A site that mixes exposed hydrophobic side chains, charged groups and an open β-strand edge asks several things of a binder at once. It has to cover the greasy patches, accommodate the charges and offer hydrogen bonds to the backbone. Here that site belonged to an IrrE N-terminal-like domain-containing protein from Oscillospiraceae, and its partner was a 67-residue minibinder.

Target sequence: MDATSLLVELYCQAYADGISVFSRYPVGELGAATIEMNGRYAVFIDDEQFGTAADELCALAHECGHVHTGATHAVASPYDLIERHEYRADRWAIHQLLPPERLQKALGSGGECWQLAEELGLPQHFICKAIDLYRAEGRLQ

Starting binder: NPFIKRQLTEAIKDQVRDLVRYHGIPESSFERVLELLVDAALPFAEEFIESGELPPDQEDIDVKVRL

Predicted complex (target, then binder):
Amino acid sequence: MDATSLLVELYCQAYADGISVFSRYPVGELGAATIEMNGRYAVFIDDEQFGTAADELCALAHECGHVHTGATHAVASPYDLIERHEYRADRWAIHQLLPPERLQKALGSGGECWQLAEELGLPQHFICKAIDLYRAEGRLQ
Amino acid sequence: NPFIKRQLTEAIKDQVRDLVRYHGIPESSFERVLELLVDAALPFAEEFIESGELPPDQEDIDVKVRL
């Protein structure tokens, strides 16, 4: 399924999950953001800031990851808290868009991130994150 | 509502400063990033005021931001 079809599906899934998604919302160079107020979540996507459907797809999946993984337990510093939130959101997005079996199959064809990005139809930076995540989790051979 | 806008600004200012530093956004962009996020949060807060879930004079609004 191509990135445009996956993007539509993810928007539909976010709606079905009860996430308030504000597409075409001008958050400028941020591209996207998640705001929580009184236990409710809103996701803002400035779709004009993304050059491709694949970039928008990954951004939306990341923000949905913040909603689905929610708040974490207290940590020692604000930077540790942000890092934990980003890790959990990225992990959710990676599992959503790129199951480890799919990445493992593609690695068998050739291993550079840019080559995998062309094969899988996902941005190179996302592929690099996925490789790092799944290796750390022992999910790749 | 300028009162709520000020309260939202104060509620997220320190979070936004930490997010800007973590994400490598230039410090010169801090005020603009803060304004964009406050402007995004404002209609959300106004909805809660209209529903009666948030007083229009509420101080110390509980708001969290993630990028």

In the starting model, the binder's first helix lay against the target's helical stretch from P78 to E86. Its second helix crossed target Y25, L30, I35 and M37, and its C-terminal strand paired with target T34 and E36. All structures and effects on binding described here were computed, not measured. Each variant made one substitution in the incumbent, the best design up to that point.

## R66Q on the strand

With R66Q, the binder was predicted to rank alongside the incumbent. Like arginine, glutamine made a backbone hydrogen bond with target T34, packed against H66 and H85, and hydrogen-bonded to H85. The positive charge therefore seemed dispensable, but with nothing gained, the starting design stayed.

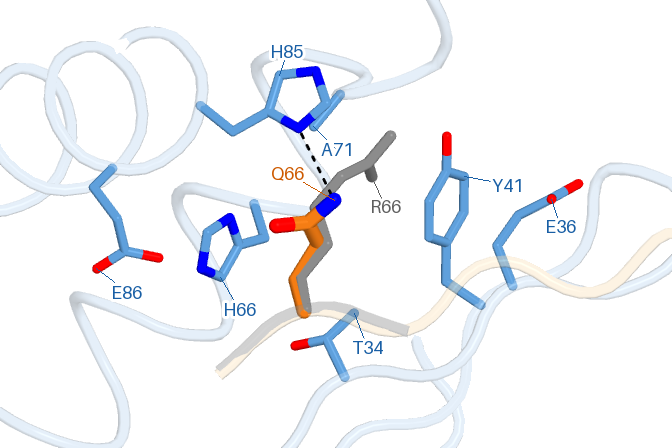
R66Q near target T34, H66 and H85, with the old side chain in gray, the new one in orange and target residues in blue. The close-ups each come from a single predicted structure, whose polar contacts are dashed; a bond that most other predictions lack is treated as absent in the text.

## P55D in a loop

The P55D variant was expected to bind as well as the incumbent. Neither proline nor aspartate made lasting contact with the target, which may explain why this loop tolerated both a new charge and a freer backbone.

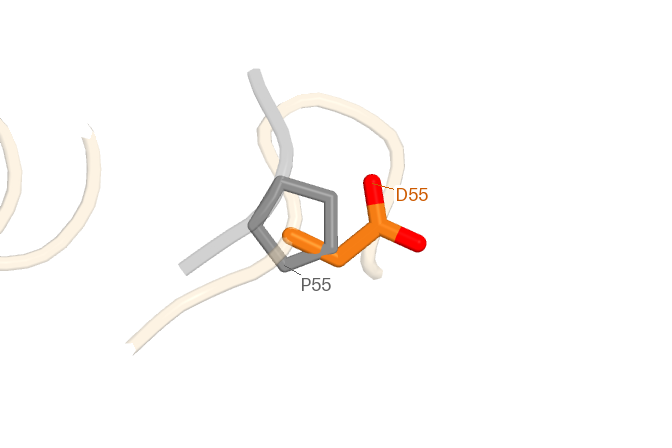
P55D, with no target residue close enough to be drawn.

## F44Y on the second helix

Carrying F44Y, the binder was modelled to bind like the incumbent. Phenylalanine had rested against target M37, R40, Y41 and A42, whereas tyrosine kept only M37 and A42. Elsewhere, binder S29 gained a hydrogen bond to target E29. The added hydroxyl appeared tolerable but brought no net benefit.

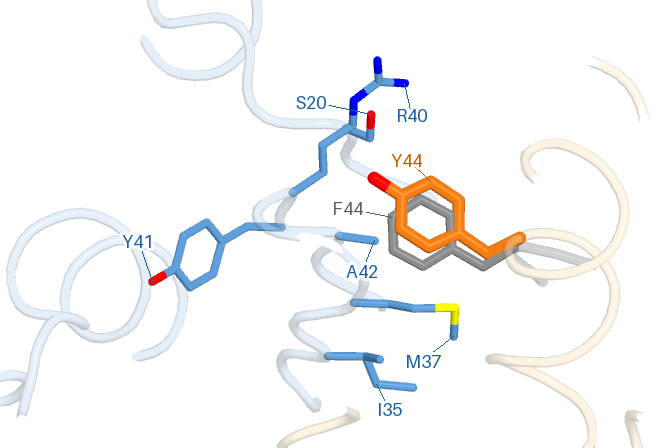
F44Y beside target M37, R40, Y41 and A42.

## A40S on the second helix

Following A40S, predicted binding stayed level with the incumbent's. Serine, only a little larger than alanine, sat against the same target rings, Y25 and F44. Binder K64 gained a salt bridge to target E36, while binder L36 lost touch with target V27.

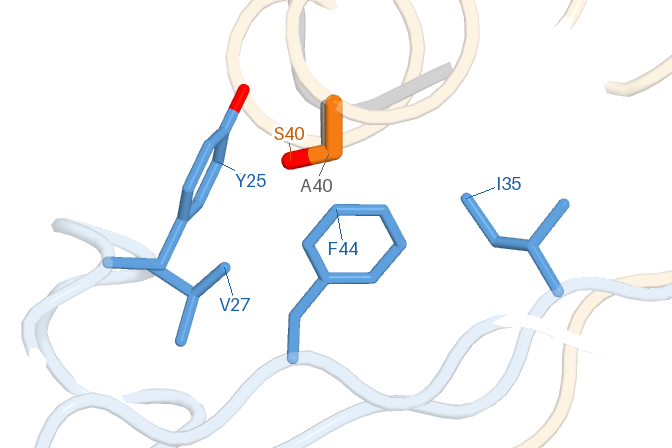
A40S among target Y25, V27, I35 and F44.

## Y22N on the first helix

With Y22N, the computed ranking was about the same as the incumbent's. Tyrosine had spread across target Y79, I82, E83 and E86, but asparagine reached only I82, and binder D18 left target P78. New contacts may have compensated: binder L36 met target L30, and binder E47 formed a salt bridge with target R40.

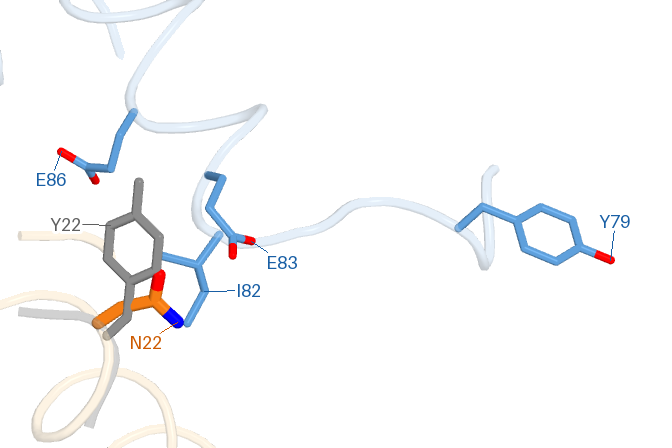
Y22N facing target Y79, I82, E83 and E86.

## A41R on the second helix

The A41R variant was predicted to bind far less tightly than the incumbent. Alanine had nestled against target I35, and with arginine the binder could not be placed reliably. A long, charged side chain probably had no room where a methyl group had met the target's strand.

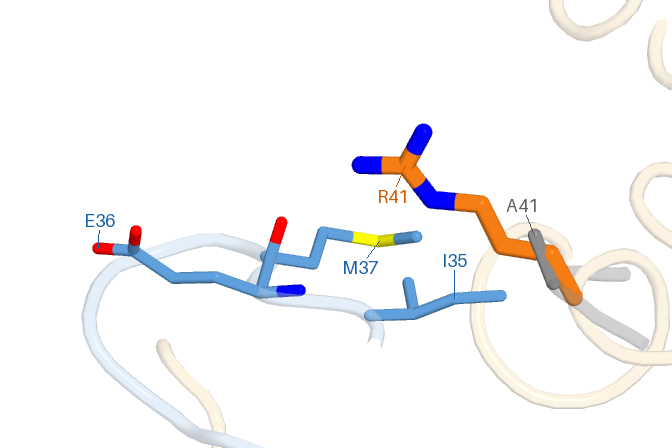
A41R laid onto the earlier design's pose, near target I35, E36 and M37.

## L67P at the C-terminus

Carrying L67P, the binder was expected to bind worse than the incumbent. Leucine had packed against target L30 and A33. Proline kept the backbone hydrogen bond to target H62 and added one to H66, but leaned on E86 instead.

Binder L37 also lost target L30, and binder H23 lost target E86. Fresh contacts from binder I25 and S29 to the target's E29–L30 loop apparently could not replace the original hydrophobic packing.

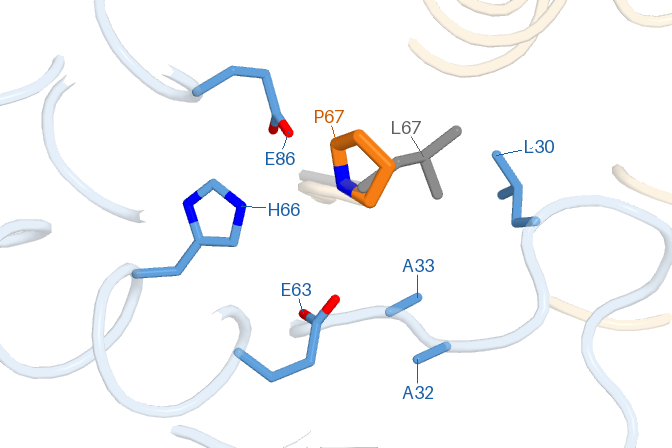
L67P amid target L30, A33, H66 and E86.

## V33W on the second helix

Following V33W, the binder was computed to hold the target as tightly as the incumbent did. Tryptophan preserved valine's contact with target L30 and added packing and a hydrogen bond to E29. Binder L36 also reached L30, while binder H23 lost target E86. The extra bulk earned no advantage.

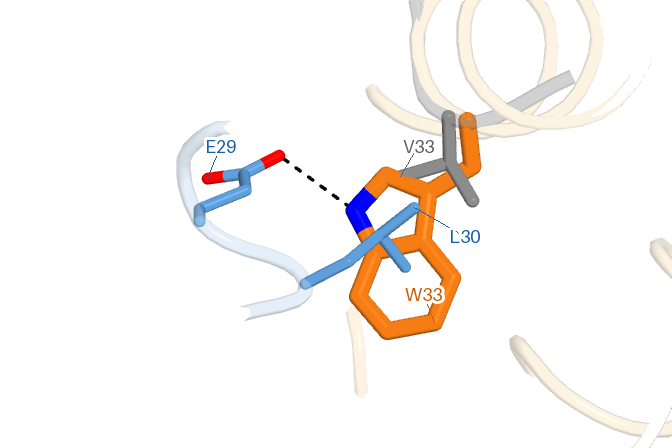
V33W next to target E29 and L30.

## L37K on the second helix

With L37K, the binder ranked far below the incumbent in predicted binding. Leucine had lain against target L30, and the lysine variant had no dependable bound arrangement. The likely cause was the cost of pushing a charge into a leucine-to-leucine contact.

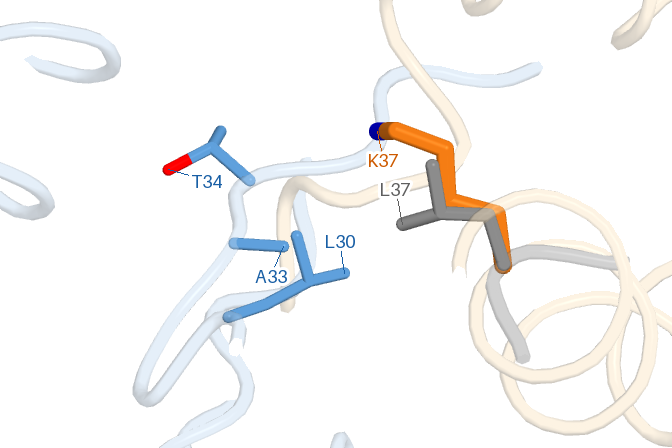
L37K laid onto the earlier design's pose, near target L30, A33 and T34.

## R66F on the strand

The R66F variant was expected to bind more tightly than the incumbent, and it replaced the starting design. Phenylalanine gave up the hydrogen bond to target H85 but kept the backbone pairing with T34 and the packing against H66 and H85. It also packed against target T34, Y41, G70 and A71, and binder K64 reached A71.

Since arginine and glutamine had been interchangeable, this histidine-lined patch seemed to prefer a flat, nonpolar ring to a flexible polar chain.

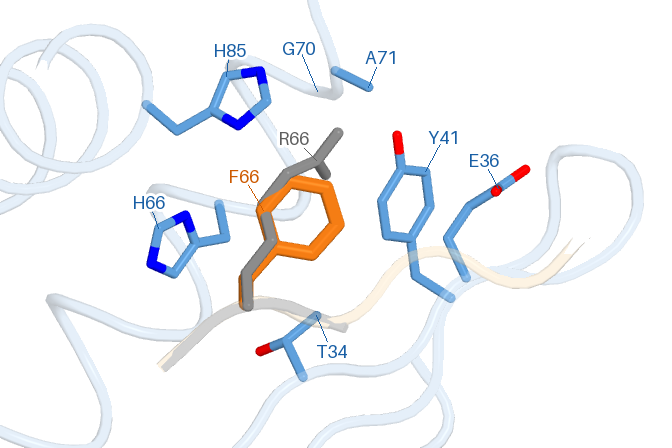
R66F surrounded by target T34, Y41, H66, G70, A71 and H85.

## L37R on the second helix

Carrying L37R, the binder was predicted to bind far worse than the new incumbent. Arginine abandoned target L30 and merely grazed I82. Binder R32 lost its salt bridge to target E29, and binder V33 and A41 came away from target L30 and I35, respectively. As with lysine, a positive charge here appeared to unseat the helix.

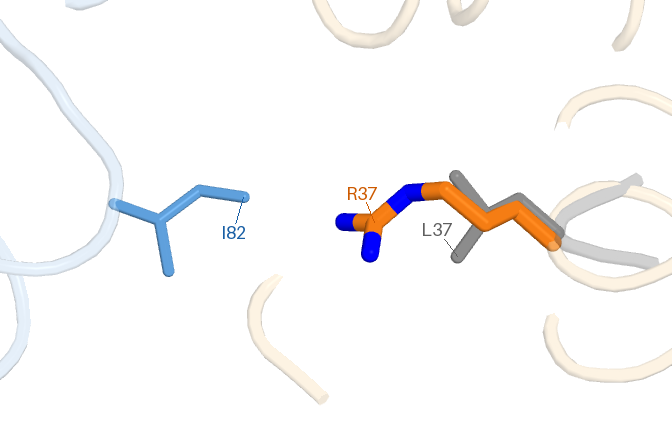
L37R near target I82, with the old binder laid onto the new pose.

## K64R on the strand

Following K64R, modelled affinity matched the incumbent's. Arginine retained the charge and the backbone hydrogen bond with target E36, but dropped lysine's contact with A71. Elsewhere, binder I61 gained contact with target M37 and binder L36 lost target V27.

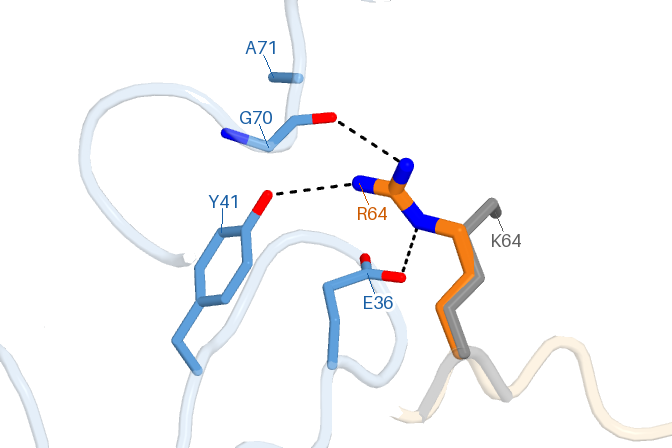
K64R near target E36, Y41, G70 and A71.

## P43A on the second helix

With P43A, the binder was predicted to rank above the incumbent, and the substitution was carried forward with R66F. Proline had only brushed target Y25, whereas alanine packed against it. Neighbouring binder F44 gained target S20, F22 and I35, although binder A40, A41 and F66 lost target Y25, I35 and Y41, respectively.

Proline lacks the amide hydrogen that a regular helix needs, so replacing it may have let this helix settle more comfortably on the target.

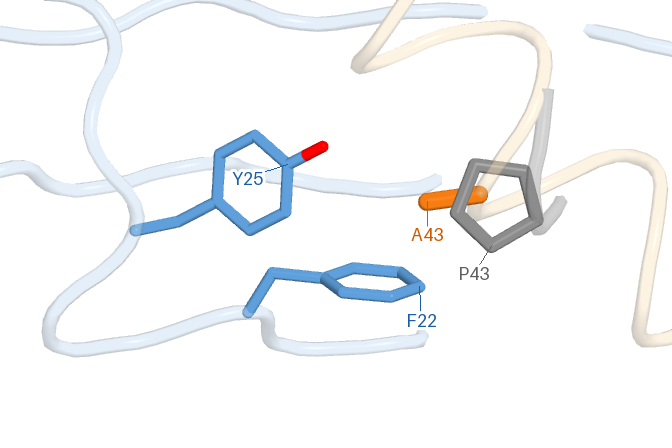
P43A beside target F22 and Y25.

## K64V on the strand

The K64V variant was expected to bind as well as the incumbent. The backbone hydrogen bond with target E36 persisted, and binder F66 picked up target G70. With lysine, arginine and valine all tolerated, this position seemed to work mainly through its backbone.

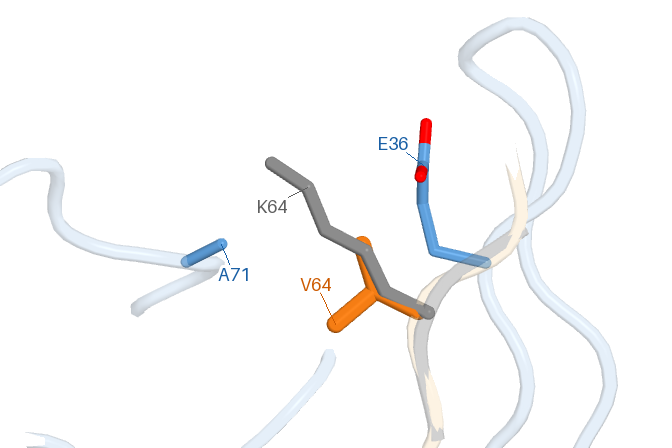
K64V near target E36 and A71.

## D18M on the first helix

Carrying D18M, the binder was computed to bind like the incumbent. By this stage aspartate only skimmed target P78 and I82, and methionine did no more than skim I82. The position was probably too peripheral for a hydrophobic side chain to bury much surface.

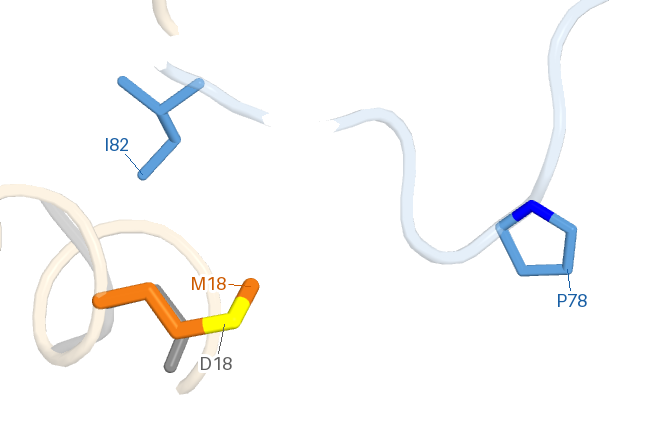
D18M opposite target P78 and I82.

## F44V on the second helix

Following F44V, predicted binding was about as tight as the incumbent's. Valine kept target F22, I35, M37 and A42, lost S20, R40 and Y41, and reached the target's own F44. Binder Q58 and D62 gained hydrogen bonds to target N38 as binder F48 left it. Keeping the hydrophobic heart of the contact may have been enough.

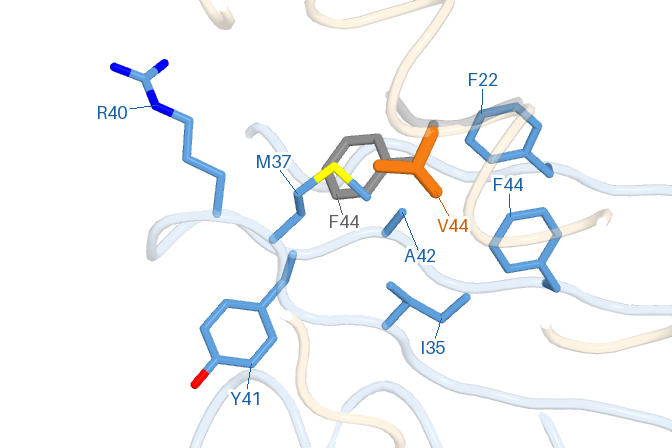
Binder F44V against target F22, I35, M37, A42 and F44.

## F48W on the second helix

With F48W, the binder was modelled to rank level with the incumbent. Tryptophan covered target M37, N38 and R40 just as phenylalanine had, so the larger ring found no new partner. Nearby, contact with target I35 passed from binder F44 to A41.

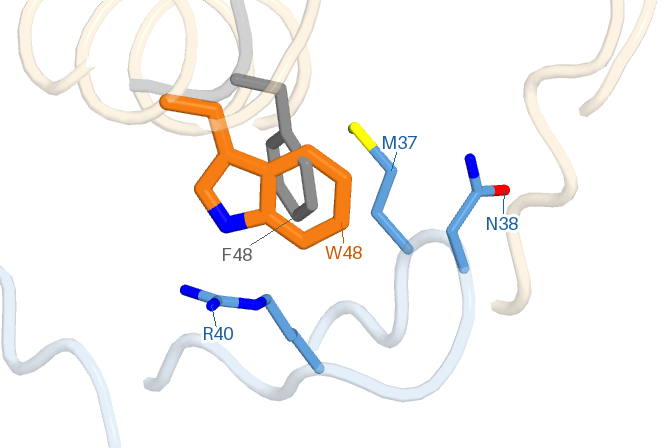
F48W beside target M37, N38 and R40.

## V63W on the strand

The V63W variant was expected to bind about as well as the incumbent. Tryptophan kept valine's contact with target M37 and extended to I35. Gains and losses along the second helix may have cancelled: binder A40, A41 and E47 picked up contacts, while F44, A45 and F48 gave some up.

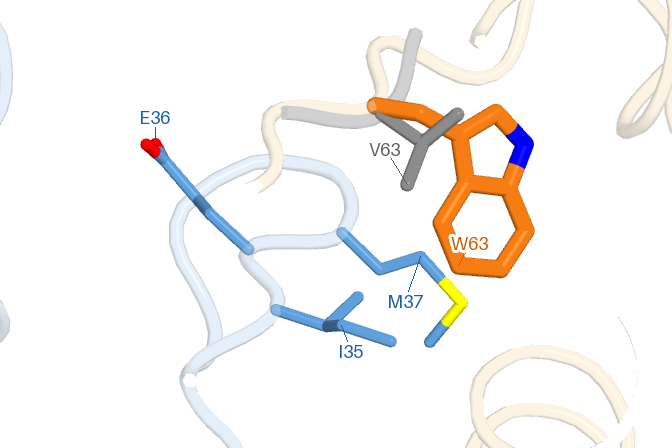
V63W alongside target I35, E36 and M37.

## What the target wants

The best design carried R66F and P43A, and it was predicted to bind far better than the start, with a confidently modelled interface.

Final binder: NPFIKRQLTEAIKDQVRDLVRYHGIPESSFERVLELLVDAALAFAEEFIESGELPPDQEDIDVKVFL

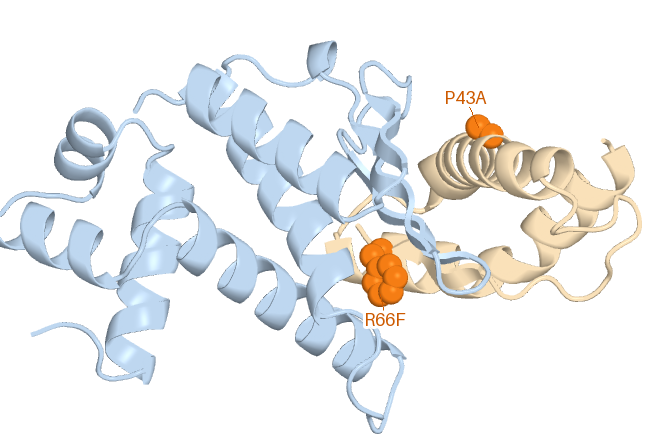
The final complex, with the target in pale blue, the binder in pale orange and the side chains changed by P43A and R66F as orange spheres.

The predictions favored a largely hydrophobic second helix beside a backbone-paired strand. On the binder's helix, that meant leucine at 37 against target L30, a small residue at 41, and alanine rather than proline at 43 beside target Y25. Binder positions 44 and 48 covered the area around target M37 and accepted largely nonpolar side chains of different sizes.

On the binder's strand, the models favored backbone pairing from 64 and 66 to target E36 and T34, an aromatic ring at 66 against target H66 and H85, and a terminal leucine over target L30 and A33. Extra bulk at binder 33, 48 or 63 offered no predicted gain, nor did the changes tried at 18, 22, 40, 55 and 64. The choices to avoid, by these predictions, were proline at 43 or 67 and, above all, a long, positively charged side chain at 37 or 41.